# A minibinder against an alphaproteobacterial cupin

The target was a cupin from Alphaproteobacteria, possibly a single domain of a larger protein, and the starting design was a helical minibinder of 89 residues. All structures and binding outcomes here came from computation, not from measurement.

Target sequence: MPFENSPHGILKHMIHEKMNTVENCVDIYMQFIPGGMASGKHRHLAEEVFFVAEGEGYDLHWDVNFSVDIKFTWEWEEEPKKFEWKRGDFVYIPPYVAHKHFNSDPNNQARIISIHNRVLKAMGAAWYEQLEPYEGYVEGEDPIALLKKYGLRA

Starting design: SGKVLARAYEVLKELTRGNKRLVMLALYLGSKAPRQLKTREKAEKLVNVTLREEDPTVKGIAAYVAVVAMIANGFSDEEIDRFLDEVLN

The binder's helix 2 ran across the target, from W127 and L45 at one end, past P94 to Y96 and D63, to F66 at the other. Helices 3 and 4 covered the target's V68 to W74, including the aromatic rings of F72 and W74. Salt bridges joined binder R21 to target E129, binder K32 to target D63, and binder E53 to target K71. Each round made one substitution in the parent, meaning the best design up to that point.

## Helix 3 beside the target's V68

Round 1 changed K to R at position 45, where the binder's lysine lay against target V68 and D69. Set against the parent, the variant was indistinguishable in predicted binding. The arginine only grazed V68, which suggested that the lysine's packing had contributed little. The substitution was not kept.

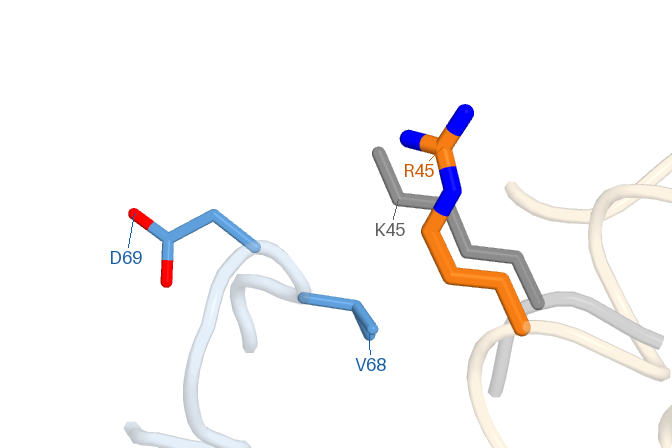
K to R at position 45 beside target V68 and D69, with the old side chain gray, the new one orange and target residues blue. Throughout, dashed lines are the polar contacts of just the one model drawn; some don't hold up in repeat predictions, and the text doesn't count them.

Round 2 changed L to F at position 46, whose leucine rested on target V68 and F72. One would expect this variant to bind about as tightly as the parent, which stayed in place. The ring met the same residues. Binder K45 and V49 lost contacts along target V68 to I70 while helix 2 gained some elsewhere, so gains and losses may have cancelled.

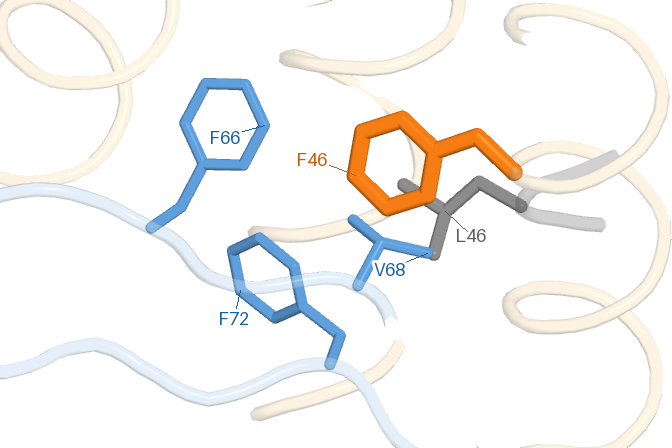
L to F at position 46, with target F66, V68 and F72.

## Helix 2 near the target's W127

Round 3 changed K to R at position 20, where the lysine leaned on target W127. The binder with arginine was predicted to match the parent and was not adopted. The new side chain just brushed target G124 and A125, and binder R52 lost its hydrogen bond to the backbone of target I70. Neither original contact appeared essential.

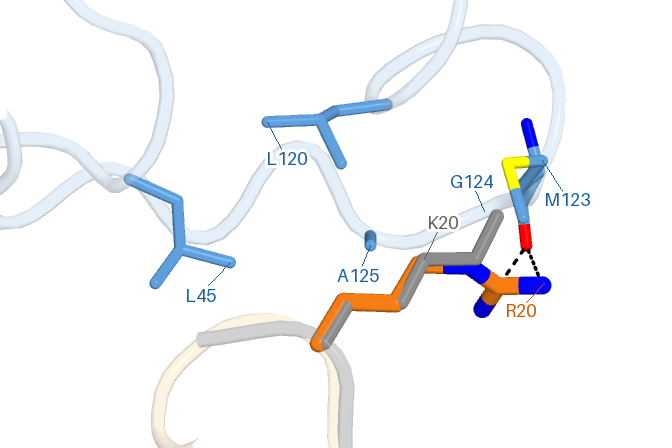
K to R at position 20, with target L45, L120 and M123 to A125, and the old binder superposed on the new pose.

Round 4 changed M to E at position 24, where the methionine contacted target L45 and W127. In the models, the binder bearing glutamate performed like the parent, which was retained. The glutamate gave up that packing and sat near the like charge of target E47. Both changes would ordinarily be unfavorable, and the contacts did not explain the tolerance.

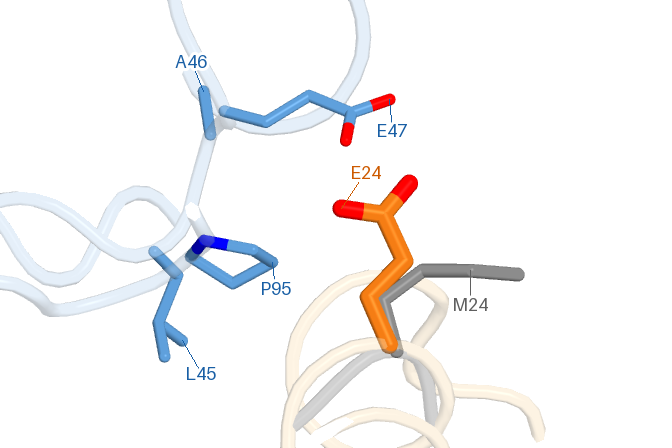
M to E at position 24, with target L45, A46, E47 and P95, and the old binder superposed on the new pose.

## Around the target's K71 and F72

Round 5 changed E to A at position 53, a loop residue that formed a salt bridge with target K71. The predicted affinity with alanine was level with the parent's, so the glutamate stayed. Alanine made no lasting contact with the target. Salt bridges at an interface's edge compete with water, which may be why this one was dispensable.

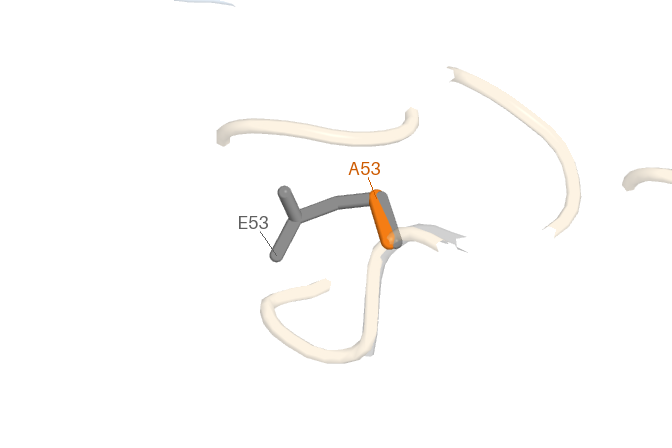
E to A at position 53, with the old binder superposed on the new pose and no target residue near enough to draw.

Round 6 changed A to M at position 62 in helix 4, where the alanine sat against target F72. Compared with the parent, the variant's predicted binding was inferior, and it was discarded. Methionine still touched F72, and binder K45 gained a salt bridge with target D69. However, binder V49 lost target I70 and F72, and binder L29 lost target N65. The longer side chain probably crowded a snug site and disturbed its neighbors.

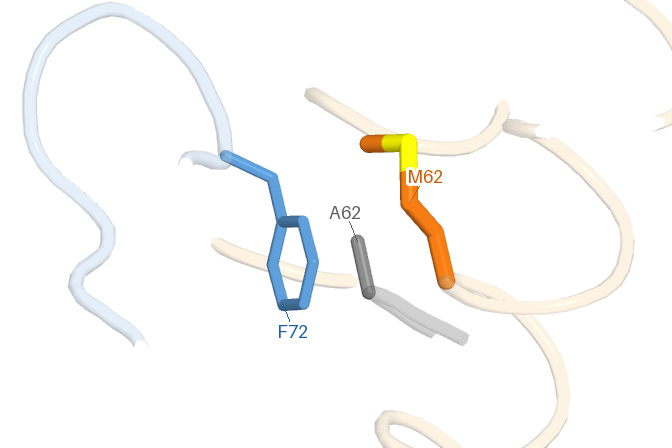
A to M at position 62, with target F72.

Round 7 changed E to G at position 53, again replacing the partner of target K71. The variant would be expected to hold the target about as well as the parent, which was kept. Like alanine, glycine had no consistent target contact, reinforcing the inference that the salt bridge added little.

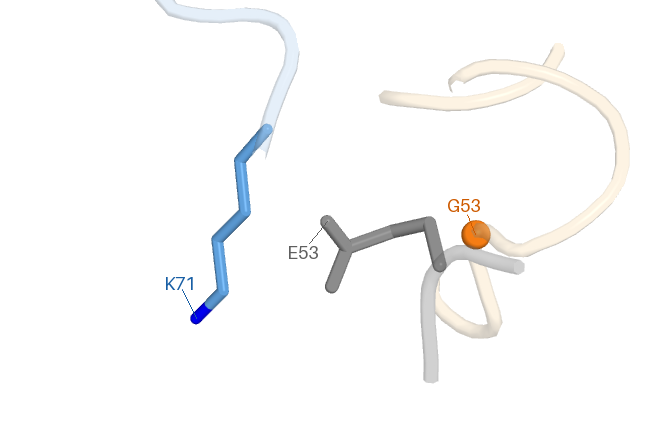
E to G at position 53, with target K71.

## The face from the target's V64 to W74

Round 8 changed L to F at position 29 in helix 2, where the leucine nestled among target V64, N65, F66 and W74. The binder with phenylalanine matched the parent in the predictions and was set aside. The ring kept all those partners, while binder A33 lost touch with target F66. The site seemed to accept a larger hydrophobic group without rewarding it.

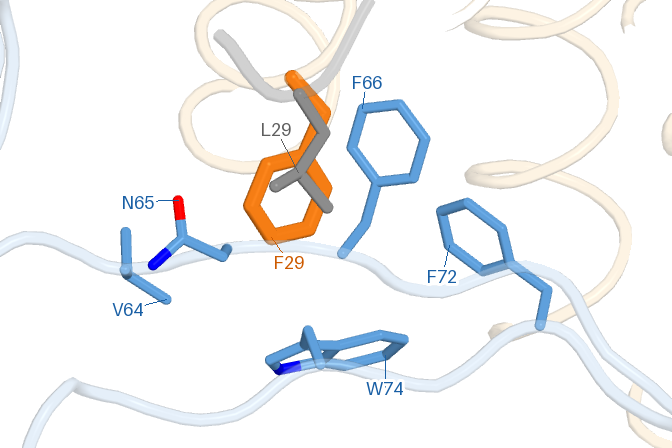
L to F at position 29, with target V64, N65, F66, F72 and W74.

Round 9 changed L to I at position 46, the binder's contact with target V68 and F72. The binder bearing isoleucine was computed to perform like the parent, so leucine remained. Isoleucine preserved both contacts, and binder K20 picked up target M123. With leucine, phenylalanine and isoleucine all comparable, the exact shape of this hydrophobic side chain appeared unimportant.

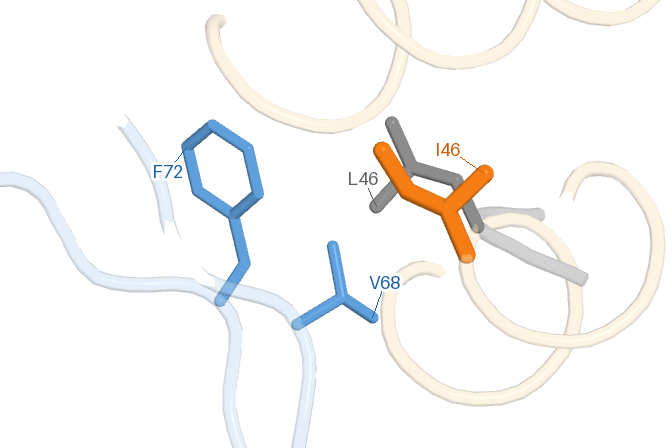
L to I at position 46, with target V68 and F72.

Round 10 changed R to I at position 52, where the arginine hydrogen-bonded to the backbone of target I70. The modelled affinity with isoleucine roughly equalled the parent's, and the substitution was dropped. Isoleucine could not make that bond and found no stable replacement contact, so this peripheral interaction was probably minor.

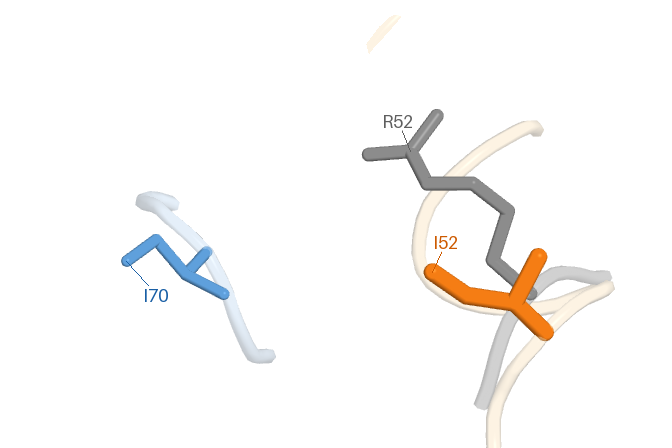
R to I at position 52, with target I70.

## Helix 2 from the target's E129 to D63

Round 11 changed R to S at position 21, where the arginine packed against target W127 and E129 and formed a salt bridge with the latter. Set against the parent, the variant showed superior predicted binding, and it became the new parent. Serine lay against target L45 and L120 instead, and binder Y28 gained contact with target V97. Removing the long side chain may have let helix 2 settle more favorably, outweighing the lost salt bridge.

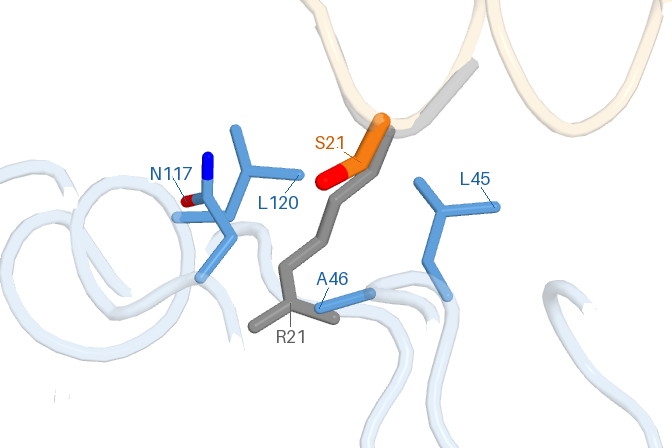
R to S at position 21, with target L45, A46, N117 and L120, and the old binder superposed on the new pose.

Round 12 changed M to I at position 24, where the methionine now only skimmed target E47 and P95. One would expect this variant to bind more weakly than the parent, and it was rejected. Isoleucine packed against target L45 and L120, so the contacts alone did not account for the decline. Its branching near the backbone may have fitted less well than methionine or glutamate, although glutamate had been tried in a different parent.

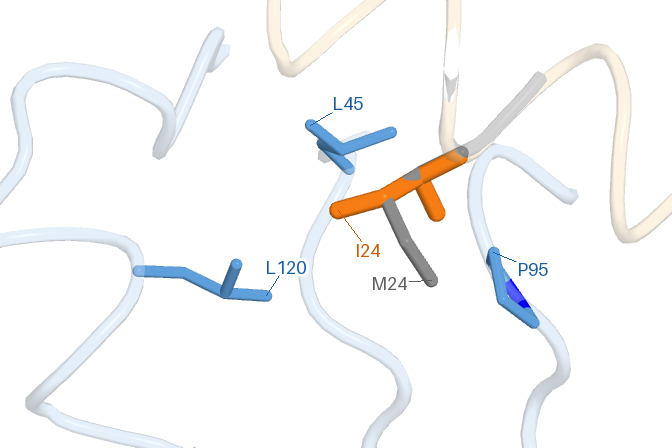
M to I at position 24, with target L45, P95 and L120, and the old binder superposed on the new pose.

Round 13 changed K to N at position 32. The lysine formed a salt bridge with target D63, and both hydrogen-bonded to and packed against target N65. The binder with asparagine was predicted to underperform the parent, so lysine was retained. Asparagine kept a hydrogen bond to N65 but lost the packing and the salt bridge. Being shorter and neutral, it was probably a poor partner for D63.

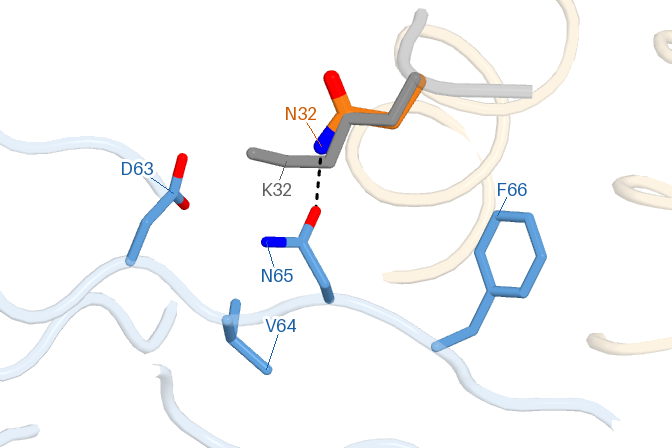
K to N at position 32, with target D63, V64, N65 and F66.

## The binder's N19 loop and helix 4

Round 14 changed N to Q at position 19, in the loop before helix 2, where the asparagine made only glancing contact with target L120. The binder bearing glutamine fell far below the parent in predicted binding and was discarded. It could not be placed reliably on the target. So faint an original contact did not explain this. Asparagine often shapes turns and caps helices, so the extra methylene may have upset the binder's own geometry.

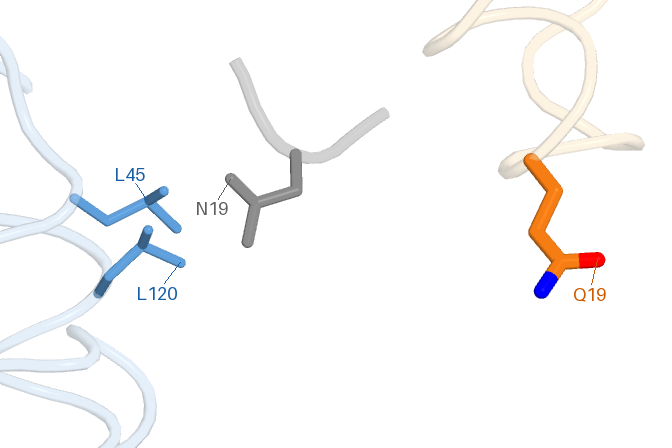
N to Q at position 19, with target L45 and L120, and the variant superposed on the parent's pose.

Round 15 changed T to E at position 57 in helix 4, where the threonine had no regular contact with the target. The predicted affinity with glutamate was on a par with the parent's, and threonine stayed. Glutamate also remained clear of the target. Helix 2 contacts shifted, with binder S21 gaining a hydrogen bond to target E129, M24 reaching target W127, and Y28 trading target P94 for packing on D63, apparently to no net effect.

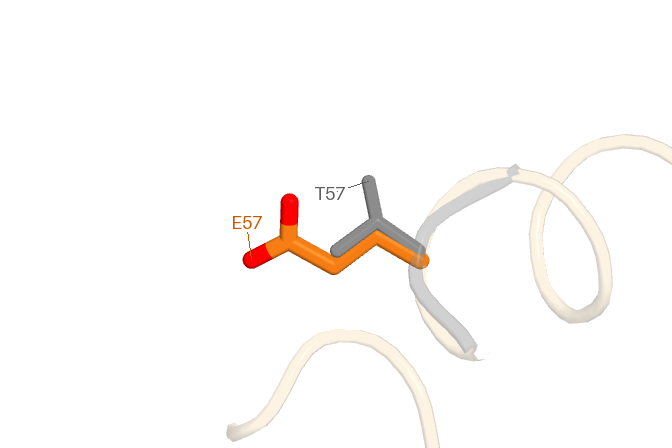
T to E at position 57, with the old binder superposed on the new pose and no target residue near enough to draw.

## Helix 2 over the target's L45 and P94 to V97

Round 16 changed S to D at position 21, where the serine touched target L45 and L120. Measured by the predictions against the parent, the variant's binding was inferior, and serine was kept. Aspartate packed against target L45 and W127. A carboxylate was probably costly beside these nonpolar groups, with the acidic target E129 also in the area. Together with the arginine result, this pointed to a small, neutral residue here.

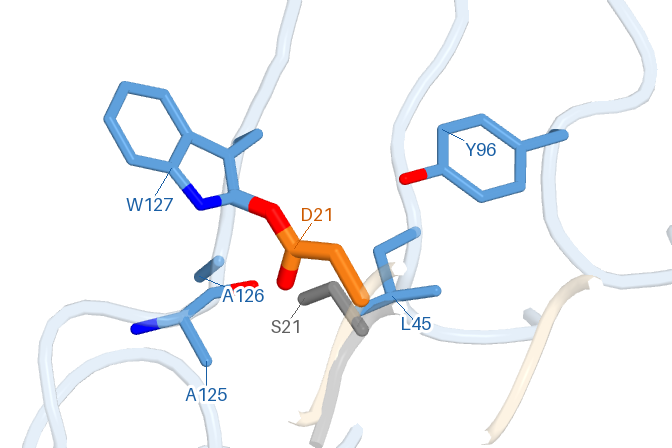
S to D at position 21, with target L45, Y96, A125, A126 and W127, and the old binder superposed on the new pose.

Round 17 changed Y to F at position 28. The tyrosine hydrogen-bonded to target D63 and lay against target V64, P94, P95 and V97. The variant would be expected to bind less tightly than the parent, and it was not taken forward. Phenylalanine kept V64 and P94 but lost the hydrogen bond and the contacts with P95 and V97. The hydroxyl had probably both satisfied D63 and held the ring in place.

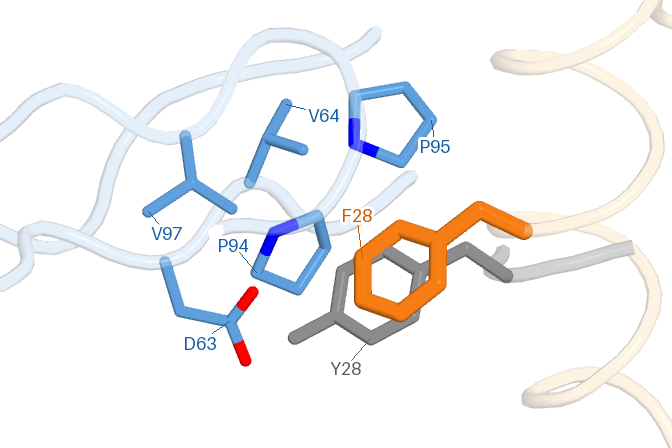
Y to F at position 28, with target D63, V64, P94, P95 and V97.

Round 18 changed Y to R at position 28, replacing the same tyrosine between target D63 and the P94 to V97 loop. The binder with arginine was predicted to outbind the parent and took its place. Arginine formed a salt bridge with target D63, hydrogen-bonded to the backbone of P95, and packed against V64, P94, Y96 and V97. Elsewhere, binder K20 and V23 met target W127 and binder S21 hydrogen-bonded to target E129, while binder A33 lost target F66. The site apparently wanted a long side chain with a hydrogen-bond donor at its tip, which phenylalanine lacked, tyrosine supplied and arginine reinforced with charge.

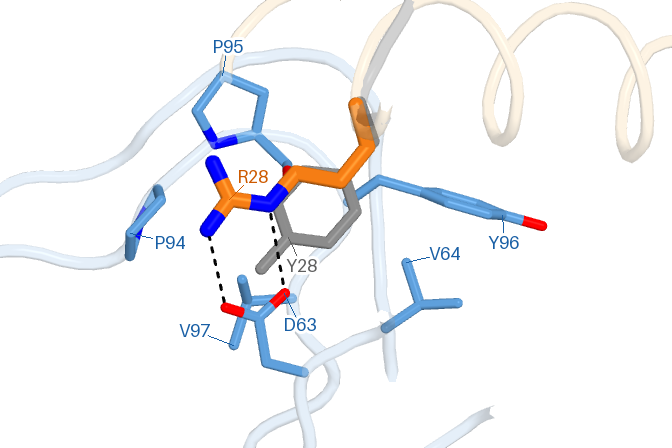
Y to R at position 28, with target D63, V64 and P94 to V97, and the old binder superposed on the new pose.

## What the target wants from a binder

The best design carried R to S at position 21 and Y to R at position 28. Its predicted binding was far better than the starting design's, and its interface was modelled with confidence.

Final design: SGKVLARAYEVLKELTRGNKSLVMLALRLGSKAPRQLKTREKAEKLVNVTLREEDPTVKGIAAYVAVVAMIANGFSDEEIDRFLDEVLN

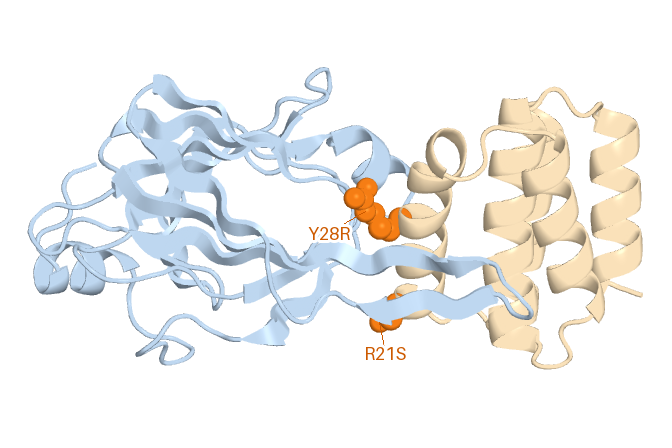
The final complex, with the target pale blue, the binder pale orange and the side chains that differ from the start as orange spheres.

The predictions favored long, positively charged side chains facing target D63, namely arginine at binder position 28 and lysine at 32. They also favored small, neutral serine at 21, near target L45, W127 and E129. Hydrophobic binder residues L25, L29, L37, L46, V49, V58, I61, A62 and V65 covered the target's V64 to W74 face. Of these, positions 29 and 46 accepted other hydrophobic shapes, while 62 did better with alanine than with a longer chain. The peripheral contacts of binder K20, K45, R52 and E53 could each be altered with little predicted effect.

The models argued against removing the polar partners of target D63, and against arginine or aspartate at binder position 21, isoleucine at 24 and methionine at 62. Most strongly, they favored asparagine over glutamine at binder position 19, even though it scarcely met the target.